Biochemist: The target is a prophage protein from Lactiplantibacillus.

Target sequence: MSKLPQILYFWNEDNELDHSEFFMTDDELPNPLPGNATPVAPTNGLYEPITWDGTTWNGTDKDEWLAAHPVPVPEPSEQDKTNAALMLQIAQNKTAQDQFNAQAMLAIAAQNGGTN

Starting minibinder: SAEEEELERMIEEVEEALGEAVEEKKGEDPEEAIEELLELFQRRSPSVHKLAKSIGLTAPYYNLQQVFLEYASLLQ

A model of the two together, with the target as the first chain:
Amino acid sequence: MSKLPQILYFWNEDNELDHSEFFMTDDELPNPLPGNATPVAPTNGLYEPITWDGTTWNGTDKDEWLAAHPVPVPEPSEQDKTNAALMLQIAQNKTAQDQFNAQAMLAIAAQNGGTN
Amino acid sequence: SAEEEELERMIEEVEEALGEAVEEKKGEDPEEAIEELLELFQRRSPSVHKLAKSIGLTAPYYNLQQVFLEYASLLQ
Repeated sequence: MSKLPQILYFWNEDNELDHSEFFMTDDELPNPLPGNATPVAPTNGLYEPITWDGTTWNGTDKDEWLAAHPVPVPEPSEQDKTNAALMLQIAQNKTAQDQFNAQAMLAIAAQNGGTN
Repeated sequence: SAEEEELERMIEEVEEALGEAVEEKKGEDPEEAIEELLELFQRRSPSVHKLAKSIGLTAPYYNLQQVFLEYASLLQ
């Protein structure tokens, strides 16, 4: 029976997850294990910094991480710009149509009641 | 972000390559198949790790290592 590779996870001086290494057999693992390594994998979903507390990996909450890494206010997307231009064109066409209708009504009124 | 979306795309590509390789290697000698799968992973994963570290979001990379182990277990 072939053995699966094993993985050790290493932390730095601040107890933050730093890197990992693959080992093909138990005989290739350091013995004893390094004082800064564990075979315990971090769970998915942890945000940096990921820290070792002596028994488990702890991460930063996603909302806390995002607050520490703010995204600049983005430029409008090309679709947003296109939508705004379309809305402006619609408003301009409506204004032009209203002006044409008003002029037509004045012309009709002048024709019907146009006495000098 | 664009970098987070790129990371997810890179991870999906590695996962797909691992799955295809497992299907190709079924029926082969398990020890050789697992070693070859690991070589594939070690060729493909460093760029994933590099991007993940550069944006401070490394948990998906370590999860990808666990996915590799799951695929390798299918070859045992």

Structural biologist: All structures and binding effects discussed here are computed, not measured.

Biochemist: The first step edits the binder's glutamate 12 to aspartate and alanine 59 to serine. What happens?

Structural biologist: The modelled interface improves, and both edits stay. Ser59 keeps alanine's contact with target Leu46, reaches Asn44, and hydrogen-bonds to the backbone of Gly45 and Leu46. Binder residue 12 has no steady contact, so the new hydroxyl is the likelier cause.

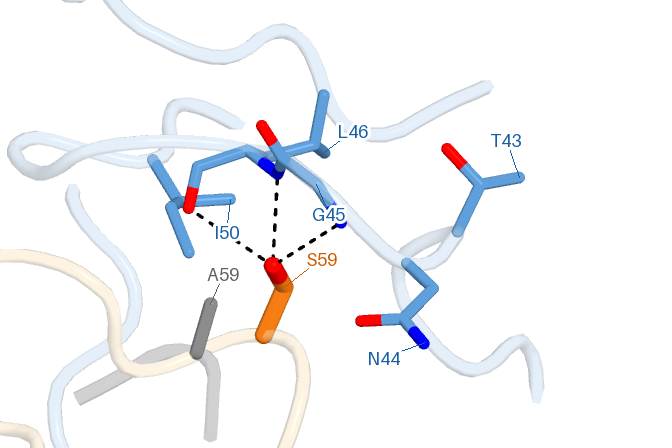
Alanine 59 to serine beside target Asn44, Gly45 and Leu46, with the old side chain gray, the new orange and target residues blue. Each close-up shows one of several predicted models, with close polar atoms joined by dashes; a bond that most other predictions lack is treated as absent in the text.

Biochemist: And leucine 57 to glutamine, proline 60 to alanine and tyrosine 62 to arginine?

Structural biologist: They are predicted to be damaging and are dropped. Gln57 and Arg62 gain hydrogen bonds to target Tyr47 and Ser20, respectively, but binder Lys53 loses its salt bridge to target Glu48. Polar replacements may also suit these largely hydrophobic patches less well.

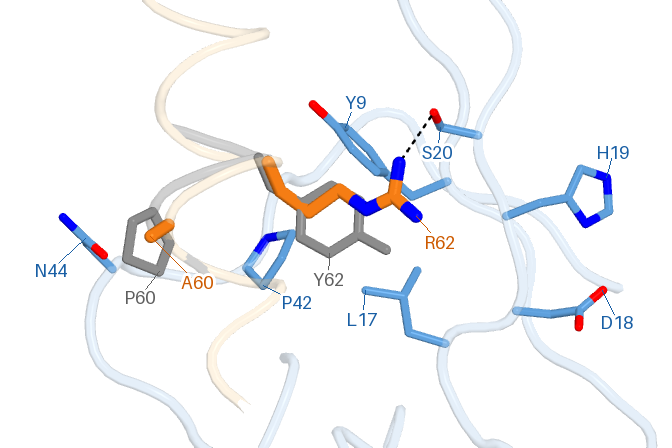
Tyrosine 62 to arginine and proline 60 to alanine, with target Tyr9, Ser20 and Asn44.

Biochemist: What about leucine 38 to phenylalanine?

Structural biologist: That is predicted to be advantageous and is kept. From helix 2, both side chains meet target Phe22 and Met24; the aromatic ring probably covers this greasy surface better.

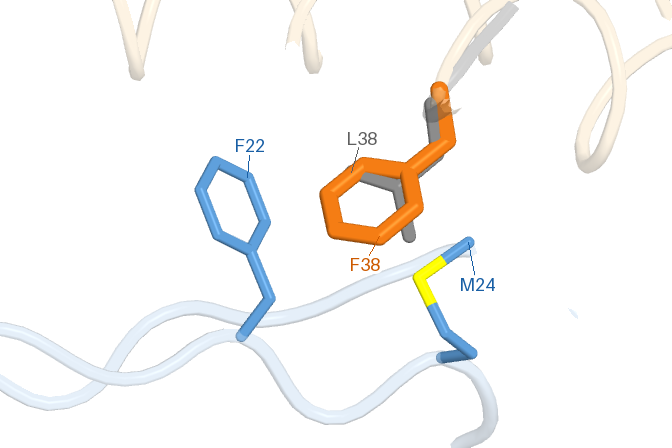
Leucine 38 to phenylalanine beside target Phe22 and Met24.

Biochemist: Serine 59 to threonine with alanine 72 to glycine?

Structural biologist: The modelled interface deteriorates, so neither stays. Thr59 retains the hydrogen bonds and touches more of the target loop, but Gly72 loses target Pro5. Flexible glycine may also destabilize helix 3.

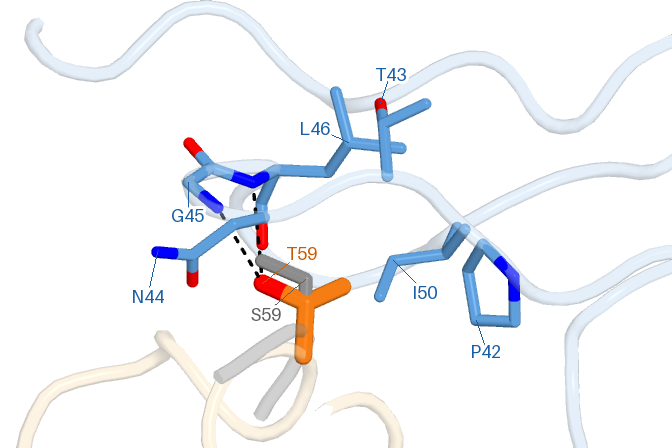
Serine 59 to threonine beside target Pro42 through Leu46 and Ile50.

Biochemist: How about glutamate 31 to serine, proline 60 to alanine and tyrosine 71 to phenylalanine?

Structural biologist: The modelled interface improves, making this the best design so far. Ser31 grazes target Ser2, Ala60 eases away from target Asn44, and binder residue 71 still has no steady contact. Binder Gln65 regains contact with target Ile7, but no single edit clearly explains the gain.

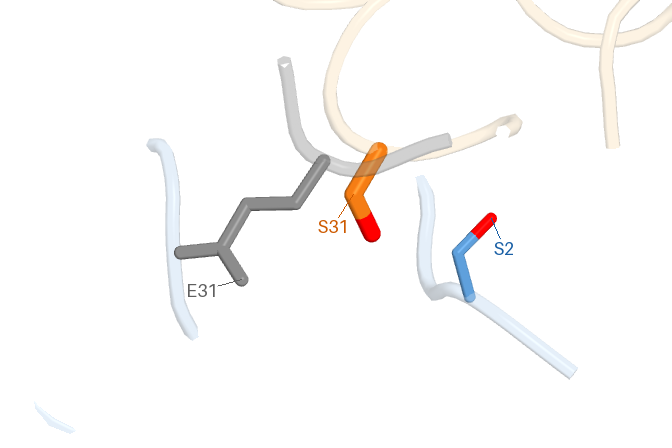
Glutamate 31 to serine near target Ser2.

Biochemist: Phenylalanine 38 to tryptophan, isoleucine 55 to alanine and tyrosine 62 to leucine?

Structural biologist: This step is predicted to be severely damaging and is discarded. Leu62 lacks tyrosine's contact with target Ser20, while binder Phe41 and Gln65 both lose target Phe22. Bulky Trp38, which still meets that ring, may displace them.

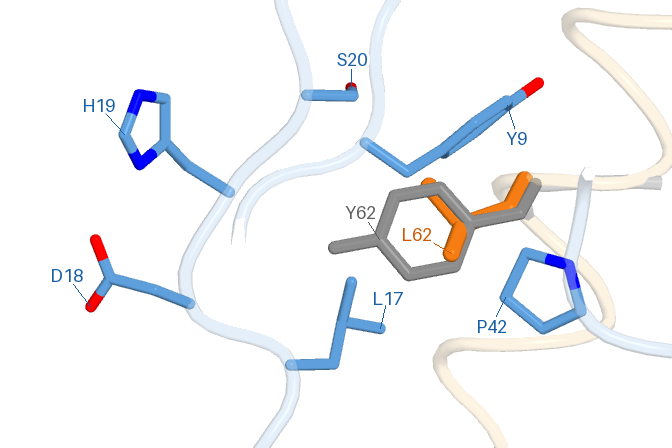
Tyrosine 62 to leucine among target Tyr9, Leu17, Ser20 and Pro42.

Biochemist: What does glutamate 35 to tyrosine do?

Structural biologist: It is predicted to be tolerated, without benefit, and is not adopted. The ring turns a glancing contact with target Met24 into a fuller one, which apparently adds little.

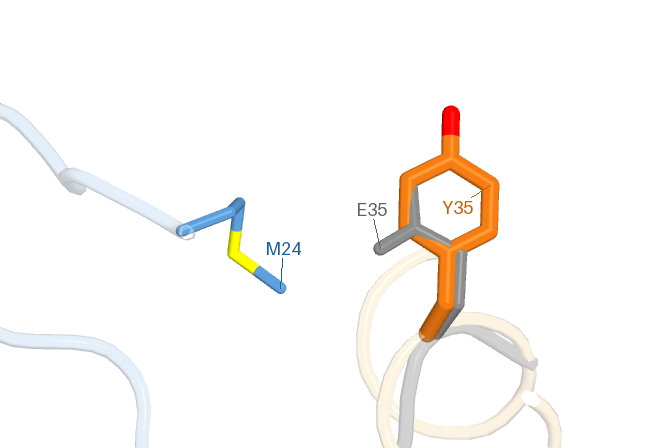
Glutamate 35 to tyrosine beside target Met24.

Biochemist: Serine 54 to valine and glutamine 65 to tyrosine?

Structural biologist: The modelled interface deteriorates sharply, and both are dropped. Ser54 only skims target Trp65, whereas the binder's Gln65 lies against target Ile7 and Phe22 and hydrogen-bonds to Ser20. Tyrosine may not fit there, but the variant cannot be placed reliably, so its contacts are unknown.

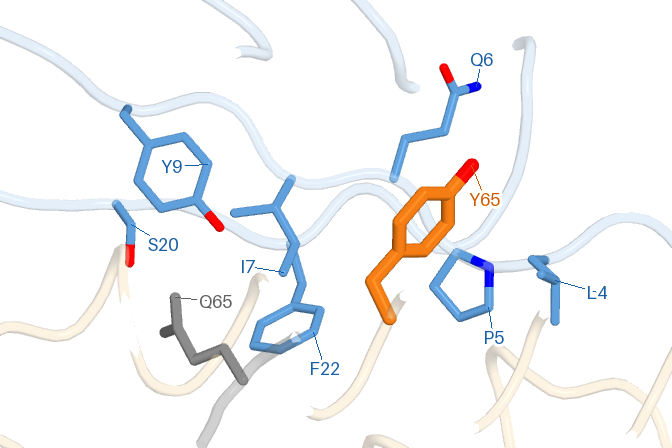
Glutamine 65 to tyrosine, overlaid on the earlier design's pose, near target Ile7, Ser20 and Phe22.

Biochemist: And phenylalanine 38 to methionine, isoleucine 55 to tyrosine and asparagine 63 to proline?

Structural biologist: These are predicted to be highly damaging, and none stays. They remove the ring facing target Phe22 and Met24, add bulk near target Trp65, and put proline into helix 3 where it meets target Asn44. Proline could distort that helix, though without a dependable binding geometry this is conjecture.

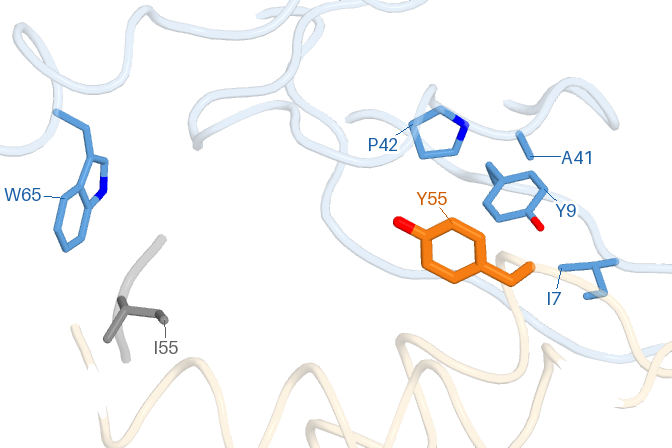
Isoleucine 55 to tyrosine, overlaid on the earlier design's pose, with target Tyr9, Pro42 and Trp65.

Biochemist: What follows from glutamate 4 to tryptophan, glutamine 65 to phenylalanine and serine 73 to isoleucine?

Structural biologist: The modelled interface deteriorates, and they are set aside. Trp4 gives up a hydrogen bond to target Tyr47 and a salt bridge to target Lys62. Phe65 loses the target's Phe22 and its bond to Ser20, while Ile73 shifts from target Leu4 to Pro5. The lost polar links plausibly contribute.

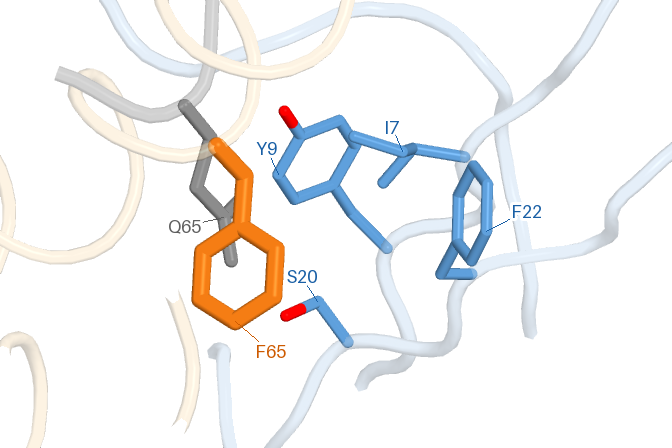
Glutamine 65 to phenylalanine among target Ile7, Tyr9, Ser20 and Phe22.

Biochemist: Phenylalanine 38 to lysine with leucine 57 to glutamine?

Structural biologist: The pair is predicted to be damaging and is left out. Lys38 loses target Phe22 and brings charge to a hydrophobic patch, a likely cost. Gln57 again hydrogen-bonds to target Tyr47 but loses Gly45.

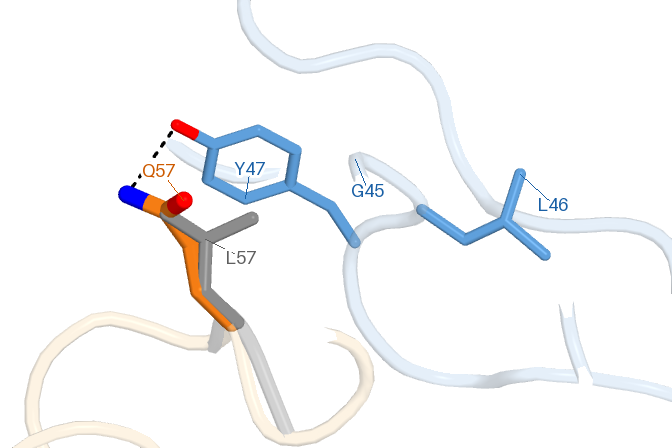
Leucine 57 to glutamine beside target Gly45, Leu46 and Tyr47.

Biochemist: Suppose we revert serine 31 to glutamate, phenylalanine 38 to leucine and serine 59 to alanine?

Structural biologist: The modelled interface deteriorates, so the best design so far stands. Ala59 cannot make serine's hydrogen bonds to the target backbone, Leu38 offers target Phe22 and Met24 a smaller surface, and Glu31 leaves target Ser2. This agrees with the earlier gains without separating them.

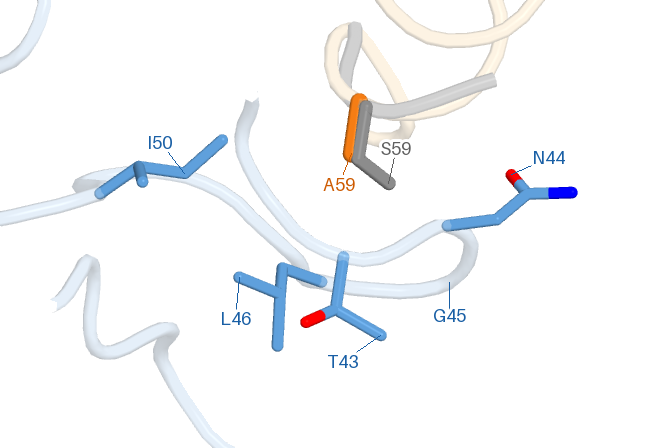
Serine 59 to alanine beside target Asn44, Gly45 and Leu46.

Biochemist: Isoleucine 55 to leucine, leucine 69 to tyrosine and serine 73 to phenylalanine?

Structural biologist: Together they are predicted to be damaging and are not kept. Binder residues 55 and 73 retain their partners, but Tyr69 trades target Pro5 and Ile7 for Leu4. Its ring may be too large for leucine's niche.

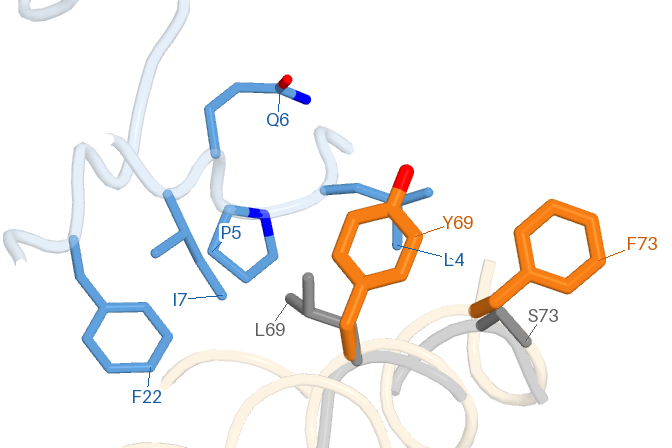
Leucine 69 to tyrosine and serine 73 to phenylalanine near target Leu4, Pro5 and Ile7.

Biochemist: What about phenylalanine 38 to isoleucine, isoleucine 55 to tryptophan and glutamine 65 to leucine?

Structural biologist: Here the modelled interface deteriorates greatly, and the edits are dropped. Ile38 exchanges target Phe22 for Pro5, and Trp55 remains peripheral. Leu65 preserves the contacts with target Ile7 and Phe22 but cannot hydrogen-bond to Ser20, suggesting that glutamine's amide matters.

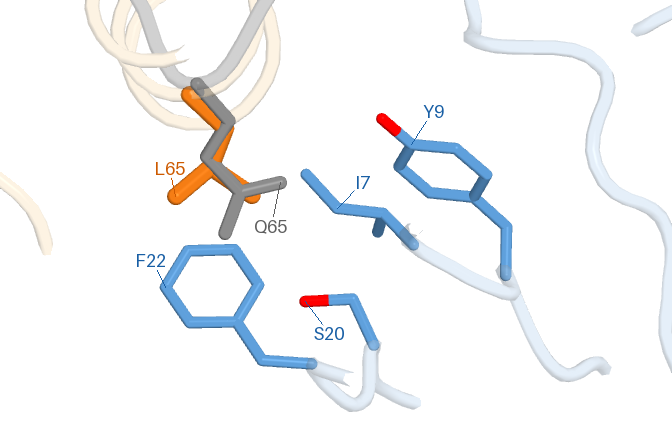
Glutamine 65 to leucine among target Ile7, Ser20 and Phe22.

Biochemist: Threonine 58 to tyrosine alone?

Structural biologist: It is predicted to be severely damaging and is rejected. Both side chains touch and hydrogen-bond to target Glu48, but with tyrosine, binder Lys53 loses its salt bridge there. The ring may crowd that pairing, or threonine may better stabilize the start of helix 3.

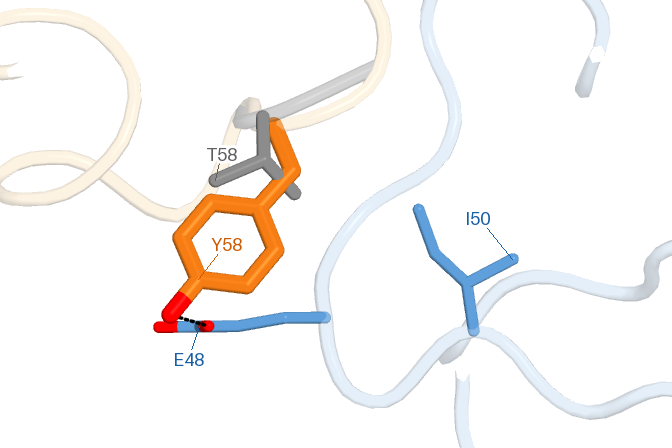
Threonine 58 to tyrosine beside target Glu48 and Ile50.

Biochemist: Tyrosine 62 to phenylalanine and glutamine 66 to asparagine?

Structural biologist: With these the modelled interface deteriorates, so neither is retained. Phe62 keeps tyrosine's partners and adds target His19, but Asn66 loses glutamine's hydrogen bond to target Tyr9. Its shorter reach may be responsible, though the missing tyrosine hydroxyl could also count.

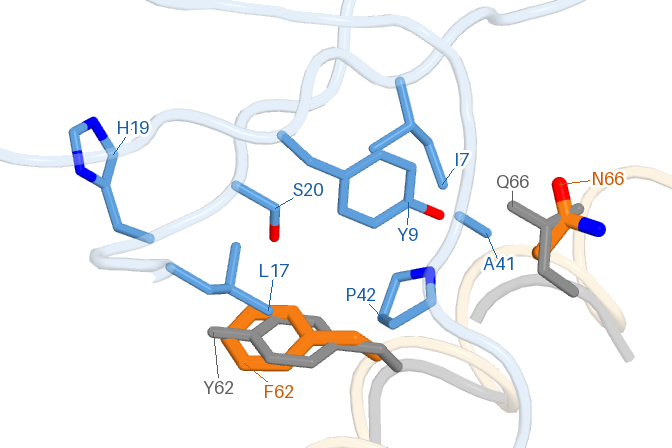
Tyrosine 62 to phenylalanine and glutamine 66 to asparagine near target Tyr9, His19 and Ala41.

Biochemist: And glutamate 70 to tyrosine?

Structural biologist: The edit is predicted to be tolerated but brings no gain, so glutamate stays. Neither side chain steadily contacts the target, which probably explains the indifference.

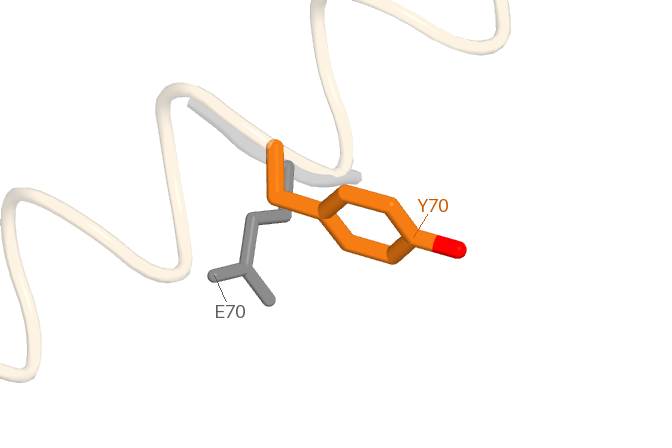
Glutamate 70 to tyrosine, with no target residue close enough to show.

Biochemist: Which design is best overall?

Structural biologist: The one carrying Asp12, Ser31, Phe38, Ser59, Ala60 and Phe71. Its modelled interface improves greatly on the start and is predicted with confidence.

Final sequence: SAEEEELERMIDEVEEALGEAVEEKKGEDPSEAIEELFELFQRRSPSVHKLAKSIGLTSAYYNLQQVFLEFASLLQ

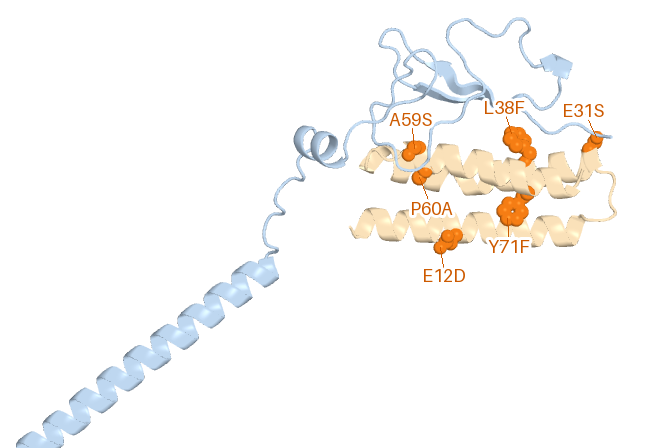
The final complex, with the target pale blue, the binder pale orange and side chains that differ from the start as orange spheres.

Biochemist: So what does this target want from a binder?

Structural biologist: The predictions favor hydrophobic cover for target Pro5, Ile7, Phe22 and Met24, supplied by binder Ile34, Phe38, Phe41, Phe68 and Leu69. Phe38 is the only gain isolated by a single edit.

Along the target's loop from Asn44 to Glu48, they favor a binder with nonpolar Leu57 and the small hydroxyl side chains of Thr58 and Ser59. Nearby, binder Lys53 and Glu4 form salt bridges to target Glu48 and Lys62. Facing the target's strands, they favor an aromatic Tyr62, plus Gln65 and Gln66, whose long polar side chains reach target Ser20 and Tyr9.

They argue against tyrosine at binder position 58. Less certainly, since those edits come in groups, they disfavor charge at 38 or 62, aromatic or aliphatic replacements at 65, a large ring at 69, and new proline or glycine within helix 3.